A surface rich in charged side chains poses an awkward chemical problem. Its polar groups are well served by water, so a binder must compensate for each one it covers while also fitting against the nonpolar groups between them. The site here is such a surface, built from helices, loops and a β-strand of a TonB C-terminal domain-containing protein from Betaproteobacteria. The binder is a nanobody. All structures, and all verdicts on whether an edit helps, hurts or leaves binding alone, come from computation rather than measurement.

Target sequence: MGSPGGSVITESSASGETVDGLRGYRLAIATQARRFKRYPAQAMASGWAGSAEIRIEIDSEGRPRATTVARSSGHESLDRAALTMIEAGALRARLPESLRGKAFAVVLPVVFNLDDE

Starting nanobody: QVQLQESGGGLVQAGGSLRLSCAASGTIRNILRTGWYRQAPGKERELVAGITSGGSTDYADSVKGRFTISRDNAKNTVYLQMNSLKPEDTAVYYCAVVKTDSRRGMALVTYWGQGTQVTVSS

A model of the two together, with the target as the first chain:
Amino acid sequence: MGSPGGSVITESSASGETVDGLRGYRLAIATQARRFKRYPAQAMASGWAGSAEIRIEIDSEGRPRATTVARSSGHESLDRAALTMIEAGALRARLPESLRGKAFAVVLPVVFNLDDE
Amino acid sequence: QVQLQESGGGLVQAGGSLRLSCAASGTIRNILRTGWYRQAPGKERELVAGITSGGSTDYADSVKGRFTISRDNAKNTVYLQMNSLKPEDTAVYYCAVVKTDSRRGMALVTYWGQGTQVTVSS
Repeated sequence: MGSPGGSVITESSASGETVDGLRGYRLAIATQARRFKRYPAQAMASGWAGSAEIRIEIDSEGRPRATTVARSSGHESLDRAALTMIEAGALRARLPESLRGKAFAVVLPVVFNLDDE
Repeated sequence: QVQLQESGGGLVQAGGSLRLSCAASGTIRNILRTGWYRQAPGKERELVAGITSGGSTDYADSVKGRFTISRDNAKNTVYLQMNSLKPEDTAVYYCAVVKTDSRRGMALVTYWGQGTQVTVSS
């Protein structure tokens, strides 16, 4: 990889137009990811609910590289579903111009709520 | 690590056909999905077609009915058959493989090929 010091732009480390771009991209991912959200049947049957935070890393060429669980929902099946939906959304989300050429990461919450099912 | 070797790009007349190949090697266990993406100059990258390990496929609306994705598990190779090619299909085509990785907890890692040029002339 050759990236010096692992410097990846995040919402907490960015400023100005780059923060706006990260915020917009997070919303774009969330919008695209909605249709790929799948409540695991066994989790629903077991009454499992919760929230995961999913981190996705985008390289300087605008390509998704890694999707990880930054904070677990407490249930592996919910975490797997969250990873899959965010990865799918990120592959389809439009990259804002302000982020072109930059390596960055965003974190998105994914909420599994039995009341919504 | 996964290494991807793309082939099958080139120059073709409108109405013609090409077959792209994406051969995967290395640590190819736990591949969840393979996809073809394309990027034309001045345009954003778009998903063209994807296939899951279970065989489910999806396609961009612009290529439905013309392009077909398929997989040969014995060769660890995914194909994109492109028929009825149009000048607007001109782009660099990239193969990408999504793989699970559980060594640091739960993760998905994506590997990208270098791309193969497809040029469709009228």

Residues are numbered sequentially along each chain, without an antibody numbering scheme. At the start, the nanobody's CDR3 loop lies along the target's strand, with binder M106, L108 and T110 making backbone hydrogen bonds to target V69, T67 and R65. Binder R33 in CDR1 forms a salt bridge with target E87, and binder D58 in CDR2 forms one with target R92. Every edit is to the binder, and each variant is compared with the baseline, the best design up to that point.

What does L108N do in CDR3?

Prediction: It comes out far behind, with no reliable pose. Besides its backbone bond, L108 rests against target L83 and E87. Asparagine is similar in size but polar, so it probably makes a poor cover for the leucine and the carbon stem of the glutamate.

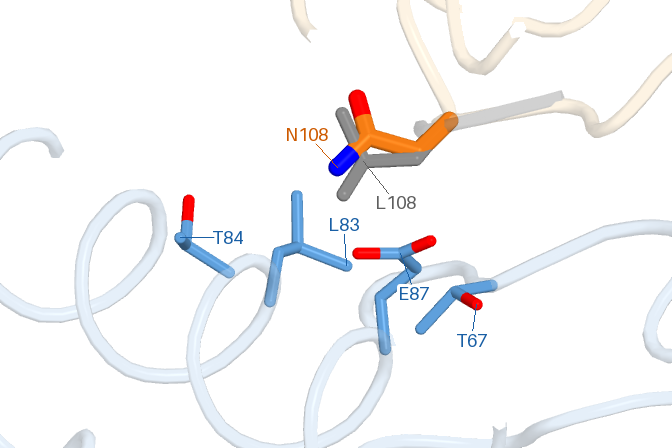
L108N laid onto the baseline's pose by target T67, L83, T84 and E87, with the old side chain gray, the new one orange and target residues blue. In every panel, a dashed line is a polar contact in that particular model; the text follows the consensus of the predictions, so the two can differ.

How does M106G, two residues earlier, compare?

Prediction: This variant comes out ahead and becomes the baseline. Methionine lay against target E76, D79, R80 and L83 and made a backbone bond to V69, whereas glycine only grazes L83. The contacts do not explain the gain, though a bulky side chain may be awkward among those charged residues.

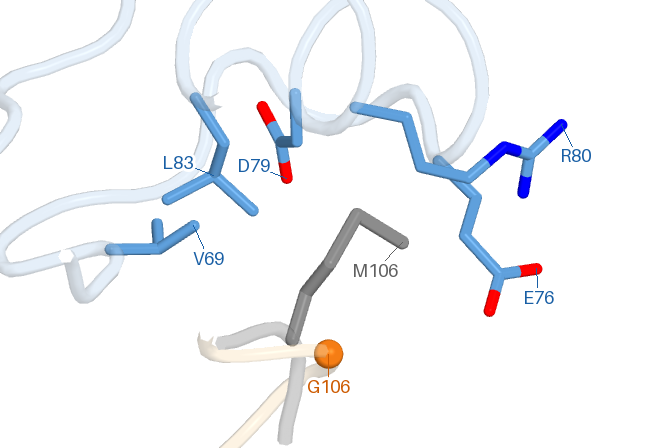
M106G beside target V69, E76, D79, R80 and L83.

What follows from V98L/G106S/L108S/T110E, all in CDR3?

Prediction: The variant falls far behind, and no dependable pose emerges. V98 and G106 had only slight contacts, but L108 covered target L83 and E87, and T110 lay against target R65. Serine at 108 gives up nonpolar surface, which echoes L108N, although four simultaneous edits prevent assigning blame.

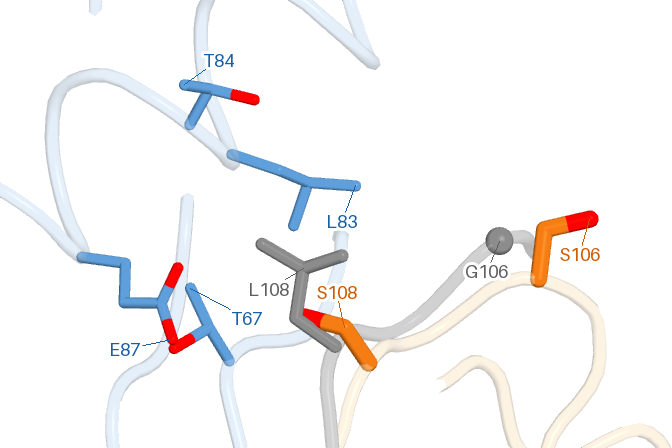
L108S and G106S laid onto the baseline's pose near target T67, L83, T84 and E87.

How does R33S/T110I fare?

Prediction: It finishes far behind, without a convincing pose. Serine cannot reproduce the salt bridge from R33 to target E87, and isoleucine replaces the hydroxyl of T110 with hydrocarbon beside target R65. Either loss of polarity could matter.

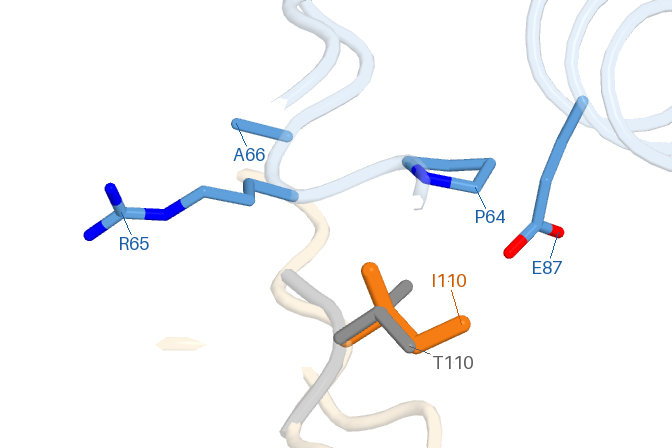
T110I laid onto the baseline's pose among target P64, R65, A66 and E87.

Where does R33N/G105F/L108H/V109K land?

Prediction: It lands behind the baseline. N33 only brushes target E87, so the salt bridge is gone. F105 reaches target E76, and K109 skims R65 and A66. H108 keeps the backbone bond to target T67 and the packing on L83 and E87, and adds a hydrogen bond to E87. Histidine can apparently fill some of leucine's role, but the new contacts do not add up to a better design.

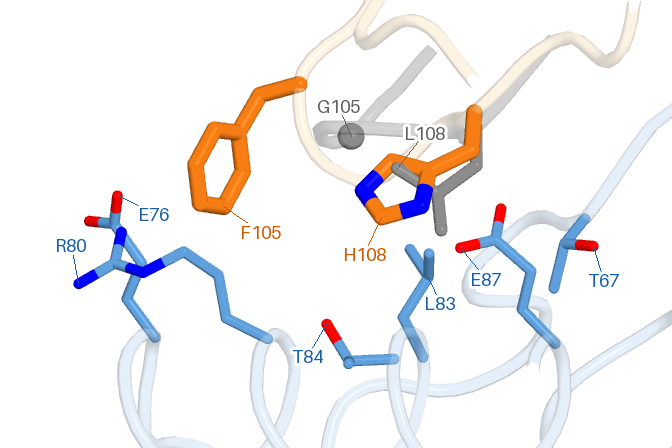
L108H and G105F with target T67, E76, R80, L83, T84 and E87.

What is the effect of G105P/T110V?

Prediction: The pair comes out far behind, with no trustworthy pose. G105 only grazed target V69 and L83, and proline restricts the backbone there. Valine has nearly the shape of T110, which lay on target R65, but lacks its hydroxyl. Stiffness and lost polarity are both possible causes.

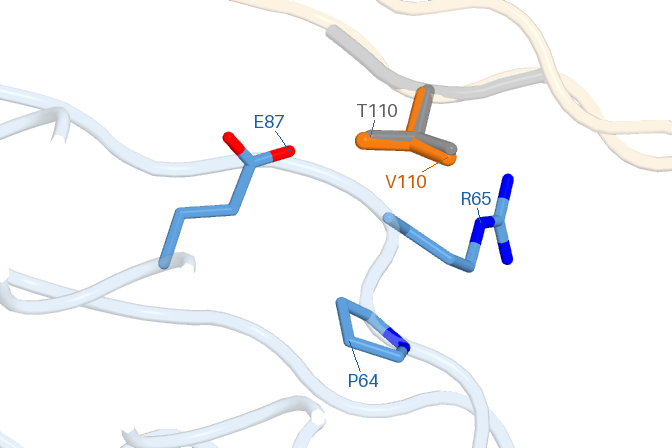
T110V laid onto the baseline's pose near target P64, R65 and E87.

What about R33P/V98A?

Prediction: This pair moves ahead and is carried forward. P33 gives up the salt bridge to target E87 and makes no lasting contact, while A98 brushes E87 as valine did. Elsewhere, binder L47 settles against target R92, and binder D58 adds a salt bridge to target R35. A small shift in seating may be responsible, though neither edit can be credited alone. The R33 bridge is dispensable in this setting, which casts suspicion on T110I in the earlier R33S/T110I.

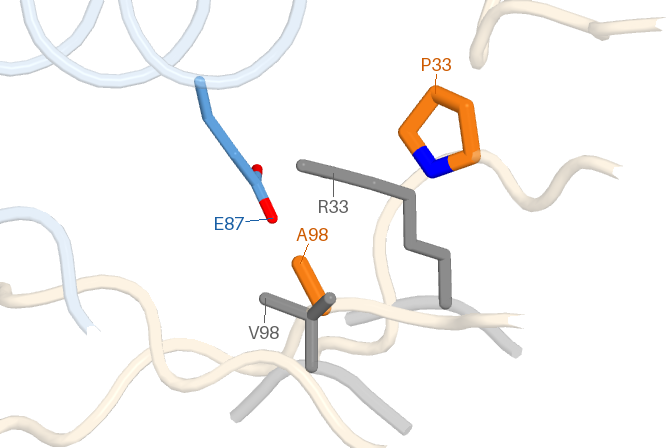
V98A and R33P near target E87.

How does the new baseline respond to D58E/A98V/A107T/V109N?

Prediction: The variant drops far behind. D58 bridged target R35 and R92, but the longer E58 holds only R92. V98 presses on target E87, T107 trades alanine's packing on T68 for glancing contacts, and N109 skims R65 and A66. The lost bridge is a plausible cause, suggesting that the reach of the acid matters as well as its charge.

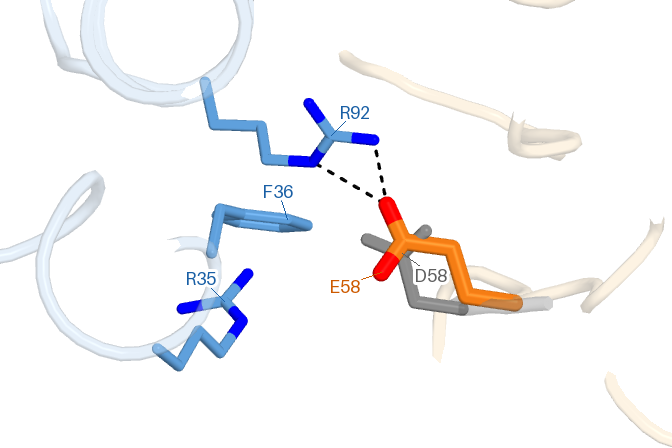
D58E with target R35, F36 and R92.

What does D58A do by itself?

Prediction: It comes out far behind, and the pose becomes uncertain. Alanine removes the carboxylate that paired with target R35 and R92. As the only edit, it gives direct evidence that the modelled complex depends on this aspartate, most likely for its charge.

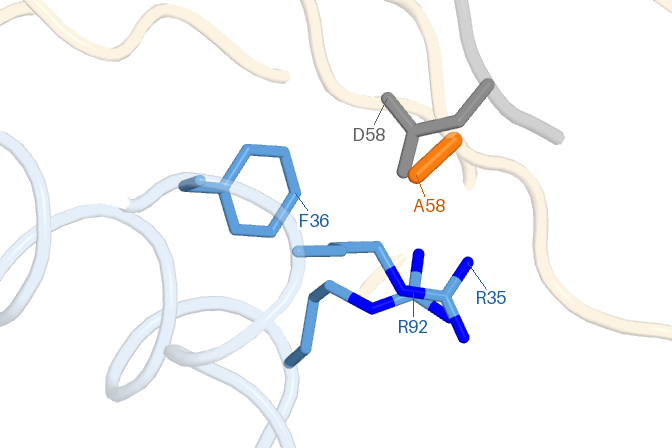
D58A beside target R35, F36 and R92.

How does D58Y/T110D compare?

Prediction: It trails by a wide margin, with no reliable pose. Tyrosine offers no negative charge to target R35 and R92. In this baseline T110 also hydrogen-bonds to target E87, so aspartate would put one acid next to another. Both edits could contribute.

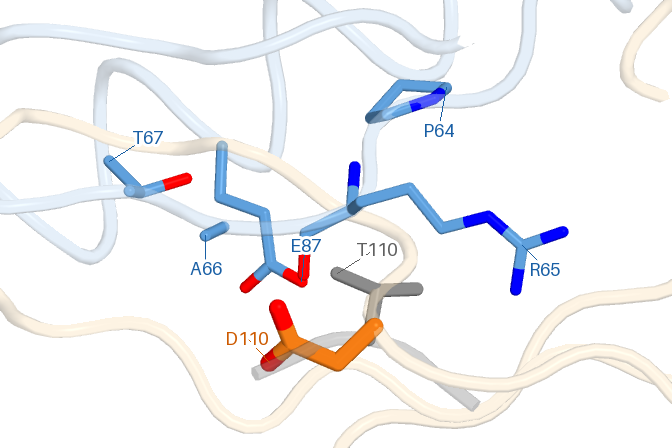
T110D laid onto the baseline's pose among target P64, R65, A66, T67 and E87.

What comes of G50L/T52A/L108K/Y111V?

Prediction: The set ends up far behind and yields no dependable pose. In CDR2, leucine adds bulk where G50 grazed target R92, and alanine shortens T52, which lay against target F36. Y111 had no regular contact. K108 might pair with target E87, but it also brings a charge toward L83. The individual effects cannot be separated.

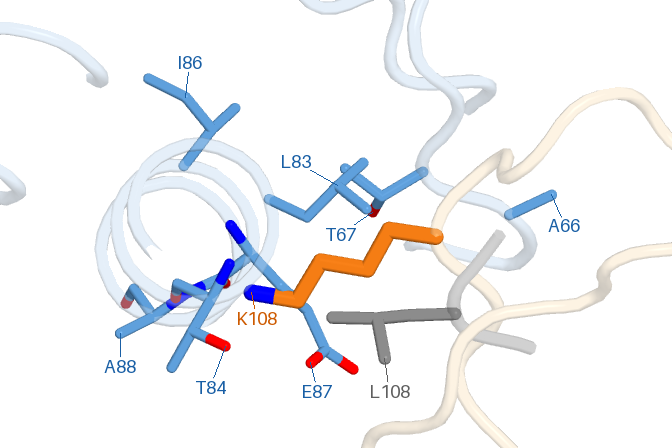
L108K laid onto the baseline's pose with target A66, T67, L83, T84, I86, E87 and A88.

Where does T100I/G105P/G106V/A107T place?

Prediction: It comes out ahead and takes over as the baseline. I100 packs on target R80, where threonine had no lasting contact. P105 rests on target T68, V106 makes a backbone bond to V69 that glycine lacked, and T107 packs on A66 and hydrogen-bonds to T68. Valine and threonine branch close to the backbone and favor extended conformations, so the loop may now pair better with the target's strand. The credit belongs to the set. G105P and A107T each appeared in a losing variant, so those losses may have come from their companions, with T110V a particular suspect.

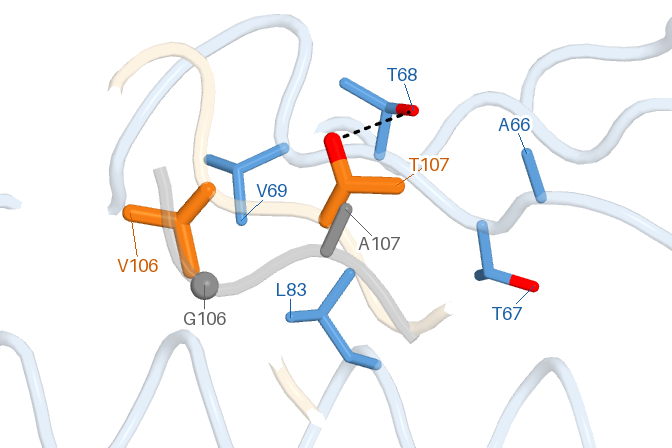
A107T and G106V along target A66, T67, T68, V69 and L83.

What does G50D change?

Prediction: It comes out about level, and the baseline keeps G50. Aspartate turns a glancing contact with target R92 into a salt bridge, and binder R45 gains a hydrogen bond to the backbone of target L91. However, binder T52 loses its packing on target F36. These changes may cancel, and a second acid may add little when D58 already serves R92.

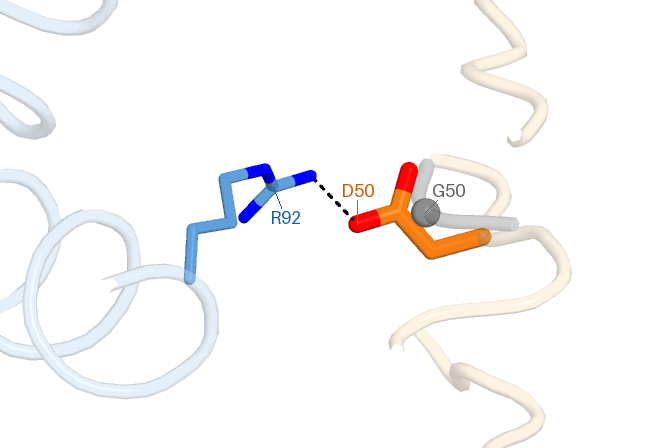
G50D beside target R92.

How does G50W/D58E/S102W/T110Q fare?

Prediction: It falls far behind, with no convincing pose. Tryptophans replace the tiny G50 near target R92 and the S102 that hydrogen-bonded to target R80. The other edits lengthen D58, between target R35 and R92, and T110, between R65 and E87. Crowding and misplaced polar groups are both plausible.

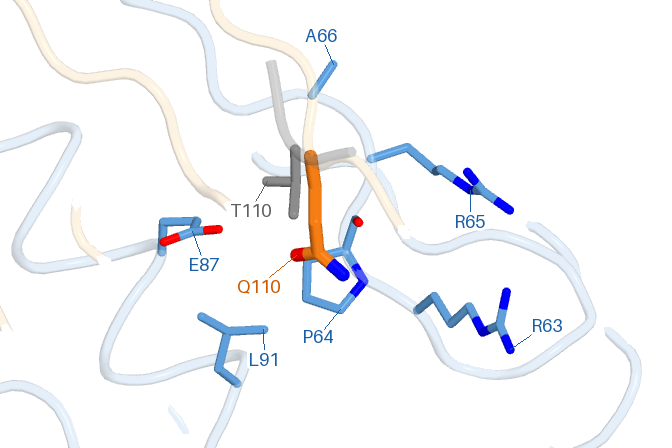
T110Q laid onto the baseline's pose among target R63, P64, R65, A66, E87 and L91.

What is the result of P33W/D58Y?

Prediction: The result is far behind the baseline. W33 merely brushes target T84, where proline had no regular contact. Y58 packs on target F36 and hydrogen-bonds to R92, but both salt bridges are gone, and binder T52 loses its contact with F36. A neutral ring seems a poor substitute for the carboxylate, consistent with D58A.

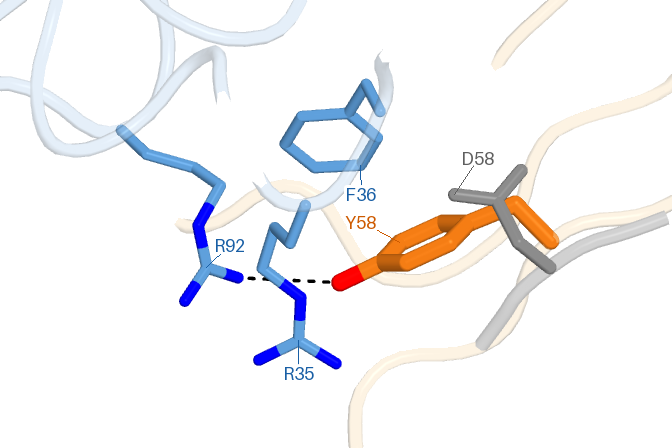
D58Y with target R35, F36 and R92, the old binder laid onto the new pose.

What happens with I100V/L108T?

Prediction: This variant comes out far behind. V100 loses isoleucine's contact with target R80. T108 keeps the backbone bond to target T67 but no longer packs on L83, T84 or E87, and binder T107 loses target A66. Pairing with the strand seems insufficient without side chains that reach the helix.

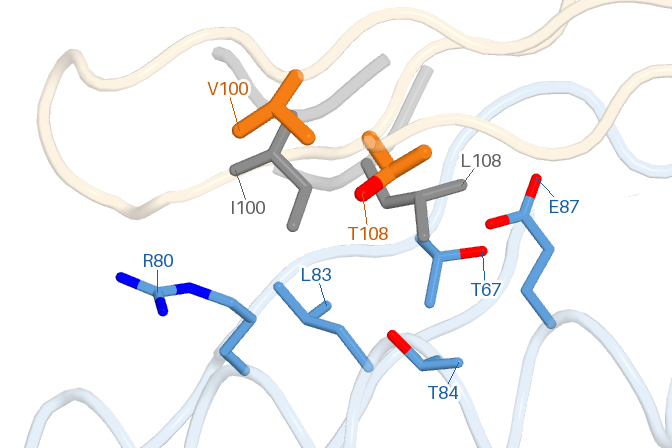
L108T and I100V with target T67, R80, L83, T84 and E87.

How does V106F/L108V compare?

Prediction: It too finishes far behind. F106 keeps its backbone bond and adds packing on target V69, R80 and L83. V108 still touches target L83 and E87 but loses T84, while binder I100 and T107 lose target R80 and A66. The ring may displace its neighbors, in keeping with the gain from removing M106, but the shorter residue at 108 could be equally responsible.

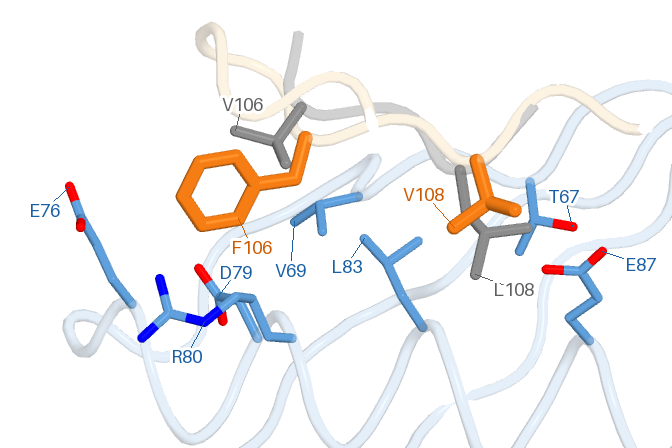
L108V and V106F with target T67, V69, E76, D79, R80, L83 and E87.

What does I100V/S102P do?

Prediction: It comes out behind. Target R80 loses both the packing from I100 and the hydrogen bond from S102, and binder T107 again loses target A66. Binder E44 gains a salt bridge to target R94 and V106 packs on L83, but these apparently do not make up for releasing R80.

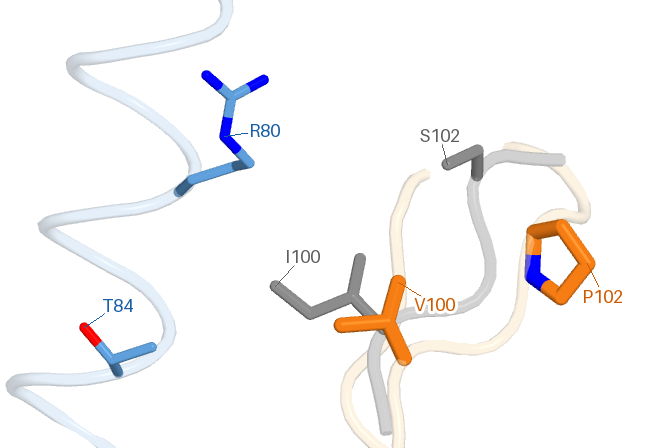
I100V and S102P near target R80 and T84.

The best design overall is the baseline established by T100I/G105P/G106V/A107T. It differs from the start by R33P/V98A/T100I/G105P/M106V/A107T and comes out far ahead of it in the prediction, with a confidently modelled interface.

Final nanobody: QVQLQESGGGLVQAGGSLRLSCAASGTIRNILPTGWYRQAPGKERELVAGITSGGSTDYADSVKGRFTISRDNAKNTVYLQMNSLKPEDTAVYYCAVAKIDSRRPVTLVTYWGQGTQVTVSS

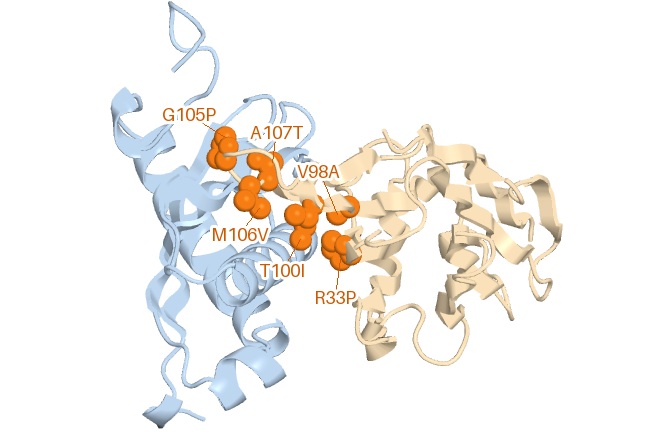
The final complex, with the target pale blue, the binder pale orange and the side chains that differ from the start as orange spheres.

Against this target, the predictions favor a CDR3 that pairs with the strand, using the backbone of binder 106, 108 and 110 to hold target V69, T67 and R65. They favor leucine at 108, nonpolar and long enough to cover target L83, T84 and E87, and aspartate at 58, placed to bridge both R35 and R92. These two have the firmest support, since single edits at each fall far behind. Threonine at 110 appears suited to lie on target R65 while offering a hydroxyl to E87. Every variant replacing it falls far behind, though each carries other edits too.

Around that core, the favored design has a compact P105, V106 and T107 along the strand, with I100 and S102 supplying nonpolar packing and a hydrogen bond to target R80. Binder T52 rests on target F36, and framework residues Y37, L47 and W112 lie against the target's L91, R92 and R63. The predictions disfavor shorter or polar residues at 108, neutral or longer ones at 58, and probably bulk at 106. They also give no automatic reward for salt bridges, since the design advances without the one from R33 and stays level when D50 adds another.